# Reading a minibinder interface with a BrnT family toxin

The starting design was a 93-residue helical minibinder that sat against a bacterial BrnT family toxin using its second and third helices.

Target sequence: MDAKLSWNETKRQINLQKHGLDFASAGVVLDSRYRLDIPVVRGAELRTMSMSYAMGFLAVLTVVHTARDASIRIISFRRASREEREAYLVWIENECDEP

Starting binder: SNIAGGLSAESLAELNRVMDSFVAFLKRVESKRYPDFKRLAAQVKEAPTRETLLQLKIVVLEMGDDKSLRTFAPKNRAEVKTYVLQILSILAR

Predicted complex (target, then binder):
Amino acid sequence: MDAKLSWNETKRQINLQKHGLDFASAGVVLDSRYRLDIPVVRGAELRTMSMSYAMGFLAVLTVVHTARDASIRIISFRRASREEREAYLVWIENECDEP
Amino acid sequence: SNIAGGLSAESLAELNRVMDSFVAFLKRVESKRYPDFKRLAAQVKEAPTRETLLQLKIVVLEMGDDKSLRTFAPKNRAEVKTYVLQILSILAR
């Protein structure tokens, strides 16, 4: 990963307690060749929801993040919801079809 | 008609044999991917569903990438490519 990750440390600890996933490990999604990005607008802030299968977790994972100067600000890191996972699987089927 | 993940029983048996061979290879060459791939292979064997087969496809596509191949000693890269192509061929049936 070329861009630096940043986060609020209190939110990192809350996310770790709640979801068992450390913001510092978000690269498993953000560096994936098979990453699906969905833009999310939250008020005046543009966020990105990135999803990827991660073999080390045997699960589709979701990272919500936003741009901060020269870094990627991590907002949340969790297992994908059922709806997110299904959208990812549909997308990956089309992406993995023979070009 | 439909078999779990769209593969025949014969193709699933072949897939399981190839996965077992690839797991054994990854252990022999002490690949850092061995523990995770072994777990994924076991999951596919237990429940060869659309989701688990797609997860396997994604993983082997990534393992066949030049970046990933460079993590293997040069002498082992052709064998990795062979396993990757064998699995992809079965999944395409």

Every pose and binding outcome here came from computation, and none was measured.

Binder helix 2 covered the target's Met55, Gly56 and Leu58. Helix 3 ran from a charged patch on the target (Arg85, Glu86 and Glu93) across a largely nonpolar surface that included Tyr53, Ile92, Tyr34 and Cys96. The loop after it reached target Arg33. Each trial made one substitution in the best design so far, called the parent sequence.

## Along helix 3

The first trial, E51R, replaced binder Glu51, which formed a salt bridge with target Arg85 and rested against Leu89. It left a weaker predicted binder, for which no reliable pose emerged. A likely reason was that reversing the charge turned attraction to the target arginine into repulsion.

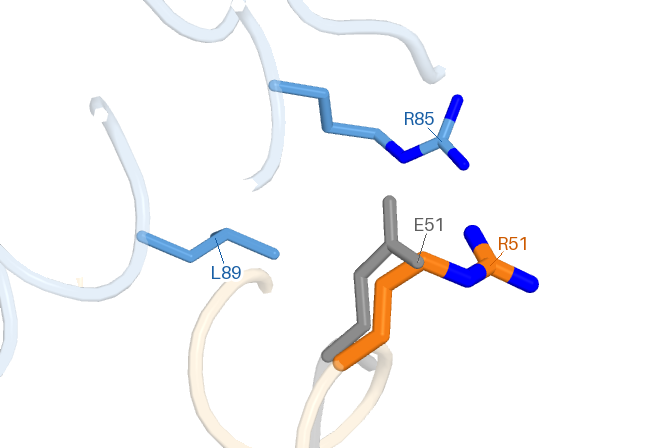
E51R beside target Arg85 and Leu89, with the old side chain in gray, the new one in orange and target residues in blue. Here and below, any dashes link polar atoms that lie close in one sampled model; some don't hold up in repeat predictions, and the text doesn't count them.

E62F changed binder Glu62, which lay against target Tyr34. For predicted binding it was inconsequential, and it was not kept. The phenylalanine touched target Tyr34, Tyr53 and Met55. Nearby, binder Leu54 gained target Leu89, binder Ile58 traded target Tyr34 for Tyr53 and Tyr88, and binder Leu40 lost target Leu58. The ring may have redistributed the packing without improving it.

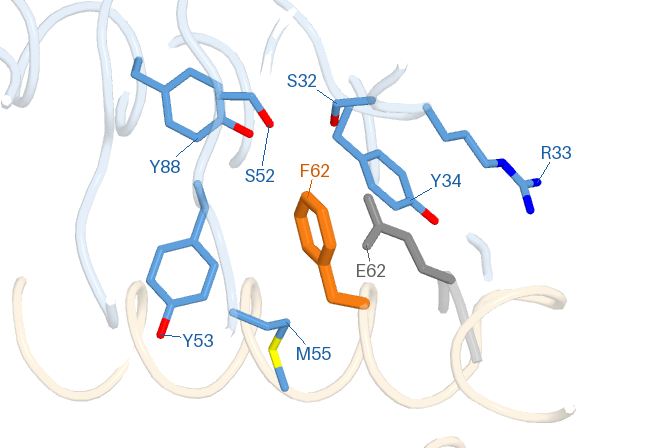
E62F with target Ser32, Arg33, Tyr34, Ser52, Tyr53, Met55 and Tyr88.

E51W returned to the glutamate paired with target Arg85. The prediction placed it below the parent sequence, and its pose was uncertain. Arginine and tryptophan both removed the acid and added bulk, so a lost salt bridge or crowding could explain the pair better than repulsion alone.

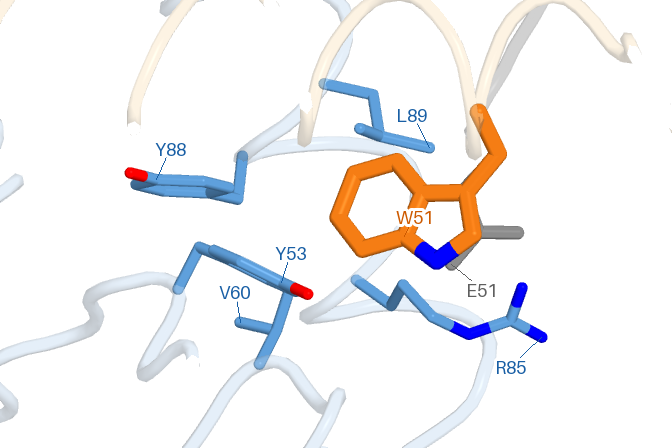
E51W laid onto the parent's pose, with target Tyr53, Val60, Arg85, Tyr88 and Leu89.

K57W replaced binder Lys57, which leaned on target Cys96. The variant's affinity was estimated to be lower than that of the parent sequence. There was no dependable pose to inspect, but a rigid indole may have fitted poorly where a flexible, charged chain had been.

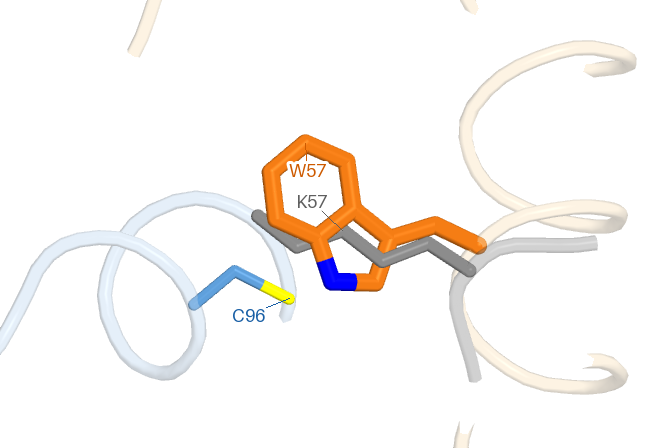
K57W next to target Cys96.

## In and around helix 2

E30H altered binder Glu30, a loop residue with no lasting target contact. Binding was expected to stay level with the parent sequence, which was retained. The histidine also stayed off the target, consistent with a position that had little say in the interface.

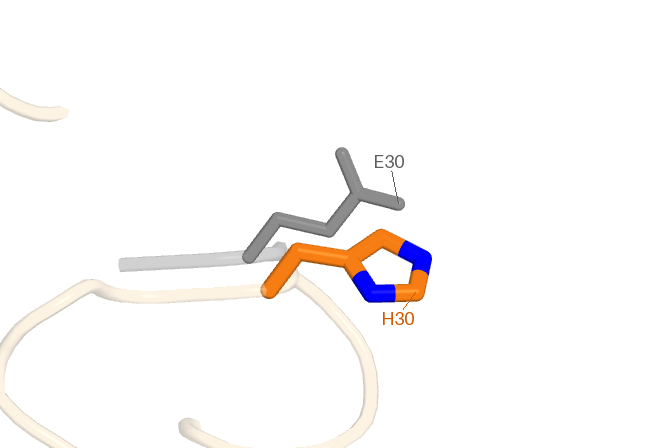
E30H, with no target residue near enough to draw.

D36I replaced binder Asp36, which sat against target Met55 and Gly56. It left an equally good binder in the prediction and was not carried forward. Isoleucine kept Met55 and exchanged Gly56 for Leu58, so extra hydrophobic surface here apparently offered no net benefit.

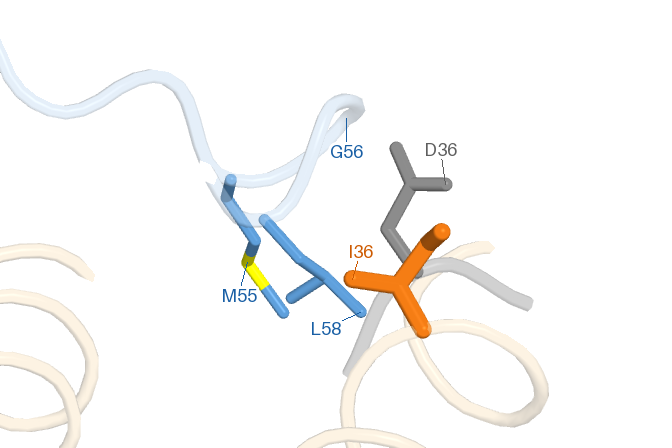
D36I with target Met55, Gly56 and Leu58.

## Facing target Tyr53 and Leu58

Q55K changed binder Gln55, the helix 3 residue resting on target Tyr53. It was predicted to harm binding, and the complex could not be placed with confidence. One possible reason was the cost of partly burying a charge where a neutral amide had served.

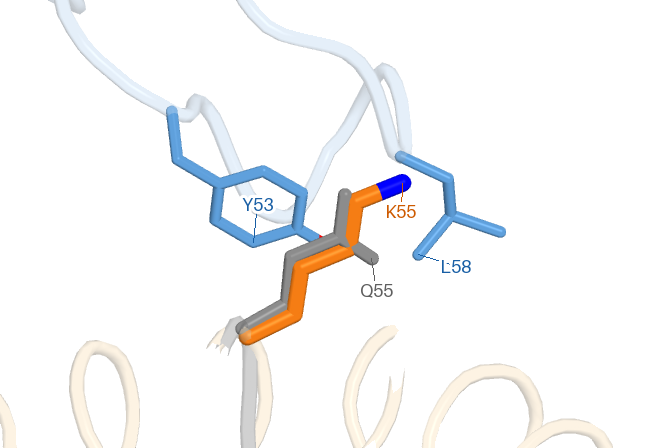
Q55K near target Tyr53 and Leu58.

L40S replaced binder Leu40, which nestled against target Met55 and Leu58 from helix 2. The calculation put it below the parent sequence. No trustworthy pose resulted, but a small, polar serine would probably have left that greasy patch poorly covered.

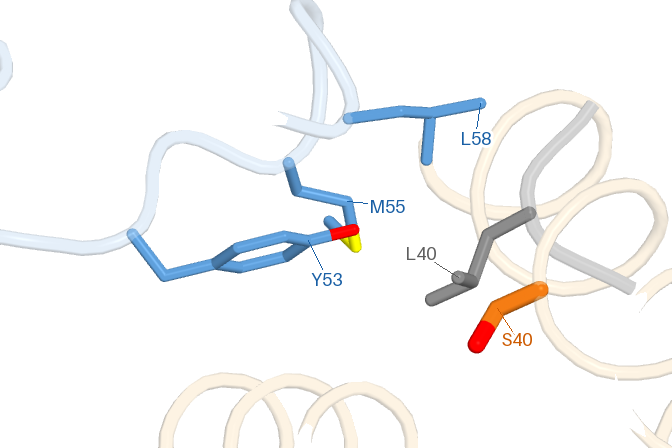
L40S with target Tyr53, Met55 and Leu58.

## The loop after helix 3, and helix 5

D65W replaced binder Asp65, which lay against target Arg33 and formed a salt bridge with it. Estimated affinity was close to that of the parent sequence, so the aspartate stayed. Tryptophan still touched Arg33, while binder Leu54 picked up target Leu89 and binder Ile58 moved from target Tyr34 to Tyr53. Either the salt bridge contributed little or the new packing made up for it.

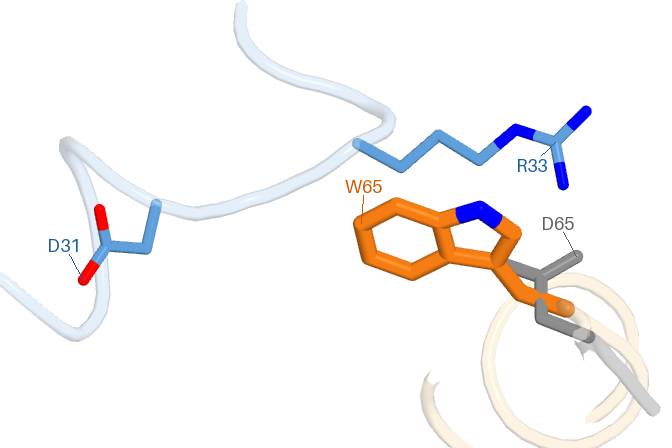
D65W beside target Asp31 and Arg33.

L85R changed binder Leu85 in helix 5, which had no steady contact with the target. Binding was expected to increase, and this variant became the parent sequence. The new arginine made no steady contact either, so the interface did not explain the gain. An effect on the binder's own fold or overall charge was possible.

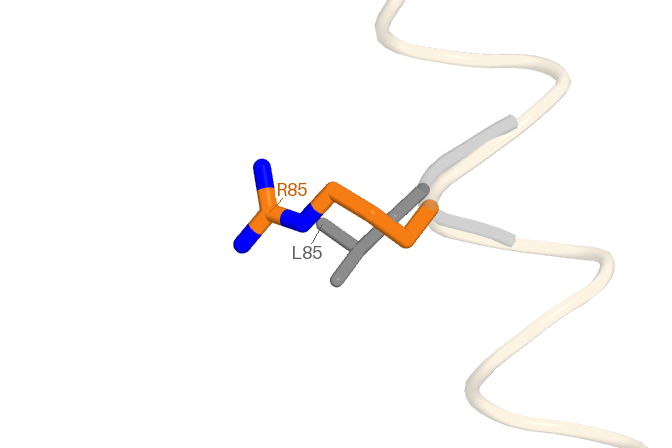
L85R on the binder, with no target residue close enough to show.

## Around target Met55

V59A shortened binder Val59, which touched target Tyr53 and Met55 from helix 3. It left a stronger predicted binder and was carried forward with L85R. Alanine kept the Met55 contact, and neighbouring binder Ile58 now reached target Tyr53. Removing the branched side chain may have let the helix settle more comfortably, and alanine also favors a helical backbone more than valine does.

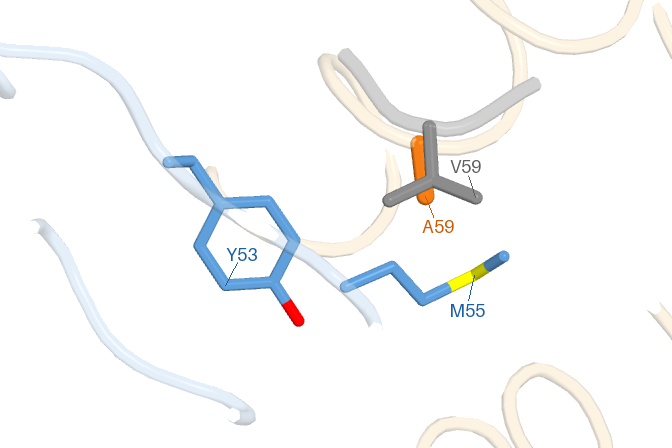
V59A against target Tyr53 and Met55.

L40I exchanged the binder leucine over target Met55 and Leu58 for its isomer. It was very harmful to predicted binding and gave no credible pose. Isoleucine matches leucine in size and greasiness but branches closer to the backbone. Together with L40S, this suggested that the site needed leucine's shape as well as its hydrophobicity.

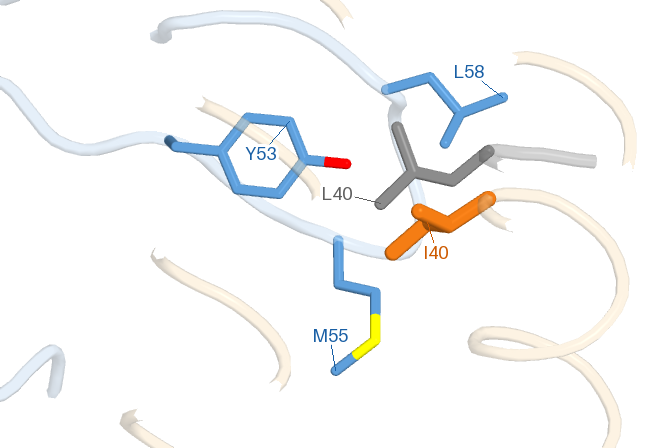
L40I with target Tyr53, Met55 and Leu58.

R39F replaced binder Arg39 in helix 2, which hydrogen-bonded to the backbone of target Gly56 and lay along Leu58. The prediction placed it below the parent sequence. Phenylalanine kept Leu58 but could not supply the hydrogen bond, and binder Leu54 lost its contact with target Leu89. Either loss could have contributed.

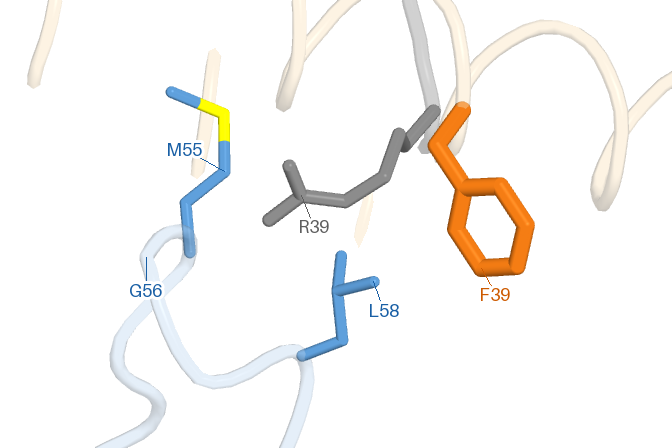
R39F near target Met55, Gly56 and Leu58.

## Around target Arg33, Tyr34 and Ile92

D65E lengthened binder Asp65, which only grazed target Arg33 in this parent. The variant's affinity was estimated to be lower than that of the parent sequence. Yet glutamate pressed against Arg33, formed a salt bridge with it and hydrogen-bonded to target Tyr34. Those contacts did not account for the decline, a useful warning against judging a design by its visible interactions alone.

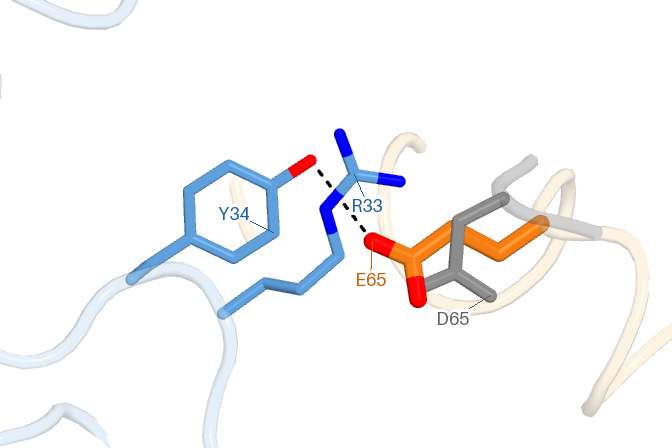
D65E with target Arg33 and Tyr34.

I58A trimmed binder Ile58, which sat among target Tyr53, Tyr88 and Ile92. Binding was expected to increase greatly, and the variant became the parent sequence. Alanine retained Tyr53 and Ile92. Binder Lys57 now lay against target Ile92 and hydrogen-bonded to the backbone of Ile92 and Glu93, while binder Glu62 let go of target Tyr34. The isoleucine had plausibly acted as a spacer, keeping the lysine from those backbone groups.

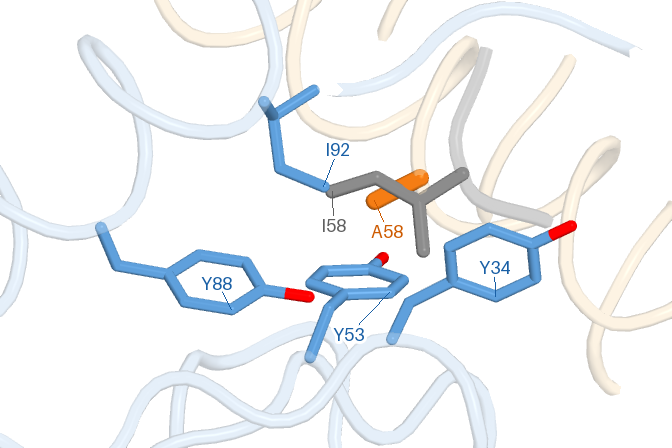
I58A among target Tyr34, Tyr53, Tyr88 and Ile92.

D65T replaced binder Asp65, which in this parent again rested on target Arg33 and formed a salt bridge. It left an equally good predicted binder and was not adopted. Threonine touched target Arg33 and Tyr34, and binder Arg39 regained its hydrogen bond to the backbone of target Gly56. As with tryptophan, a negative charge at this position appeared dispensable.

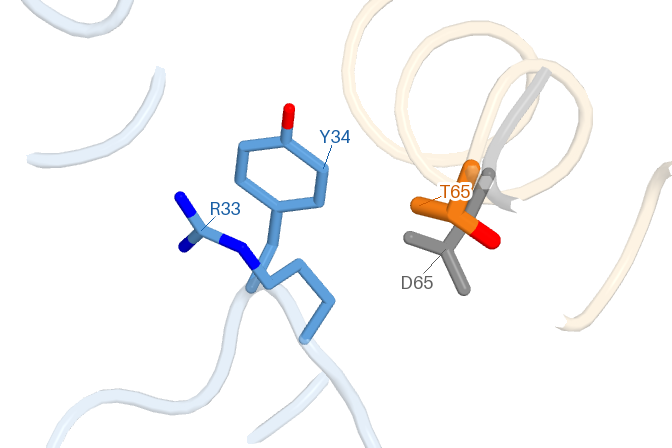
D65T beside target Arg33 and Tyr34.

## The interface as a whole

The best design carried I58A, V59A and L85R, and its predicted binding ranked far above that of the start.

Final binder: SNIAGGLSAESLAELNRVMDSFVAFLKRVESKRYPDFKRLAAQVKEAPTRETLLQLKAAVLEMGDDKSLRTFAPKNRAEVKTYVRQILSILAR

Its interface was modelled with confidence. Target Met55 was surrounded by binder Arg33, Asp36, Phe37, Leu40, Ala59 and Met63. Binder Arg50 formed salt bridges with target Glu86 and Glu93, and binder Glu51 paired with target Arg85. Binder Lys57 hydrogen-bonded to the backbone of target Ile92, Glu93 and Cys96 and formed a salt bridge with Asp97. At the margins, the backbone of binder Ile3 hydrogen-bonded to target Glu93, and binder Leu88 touched target Glu98.

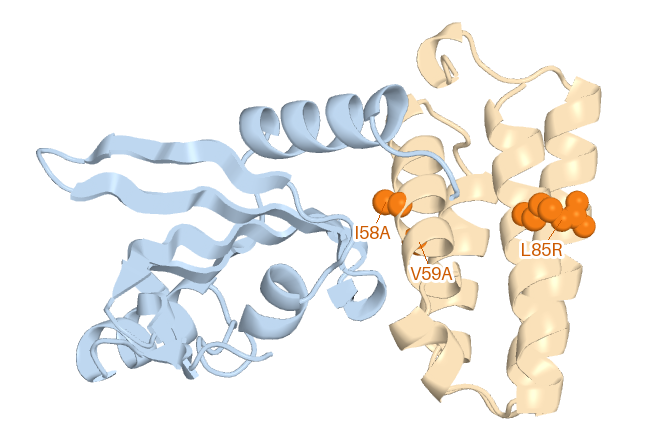
The final complex, with the target in pale blue, the binder in pale orange and the side chains changed by I58A, V59A and L85R as orange spheres.

## What this target wanted from a binder

The predictions favored small side chains at binder positions 58 and 59, where helix 3 crossed target Tyr53, Met55 and Ile92, with alanine at 58 giving the largest gain. Around that core they favored an acid at 51, a neutral glutamine at 55 and a flexible lysine at 57 that could reach the target backbone. On helix 2 they preferred leucine at 40 and arginine at 39. Arginine was also favored at binder position 85, for reasons the contacts left open. Binder Phe37, Arg50, Leu54 and Leu61 belonged to the interface but were never varied.

The predictions argued against arginine or tryptophan at 51, lysine at 55, the aromatic replacements tried at 39 and 57, glutamate at 65, and serine or especially isoleucine at 40. Larger hydrophobic side chains at 36, 62 and 65 brought no computed benefit. Overall, they favored a low-profile centre on helix 3, flanked by matching charges and a well-shaped nonpolar cover for target Met55 and Leu58.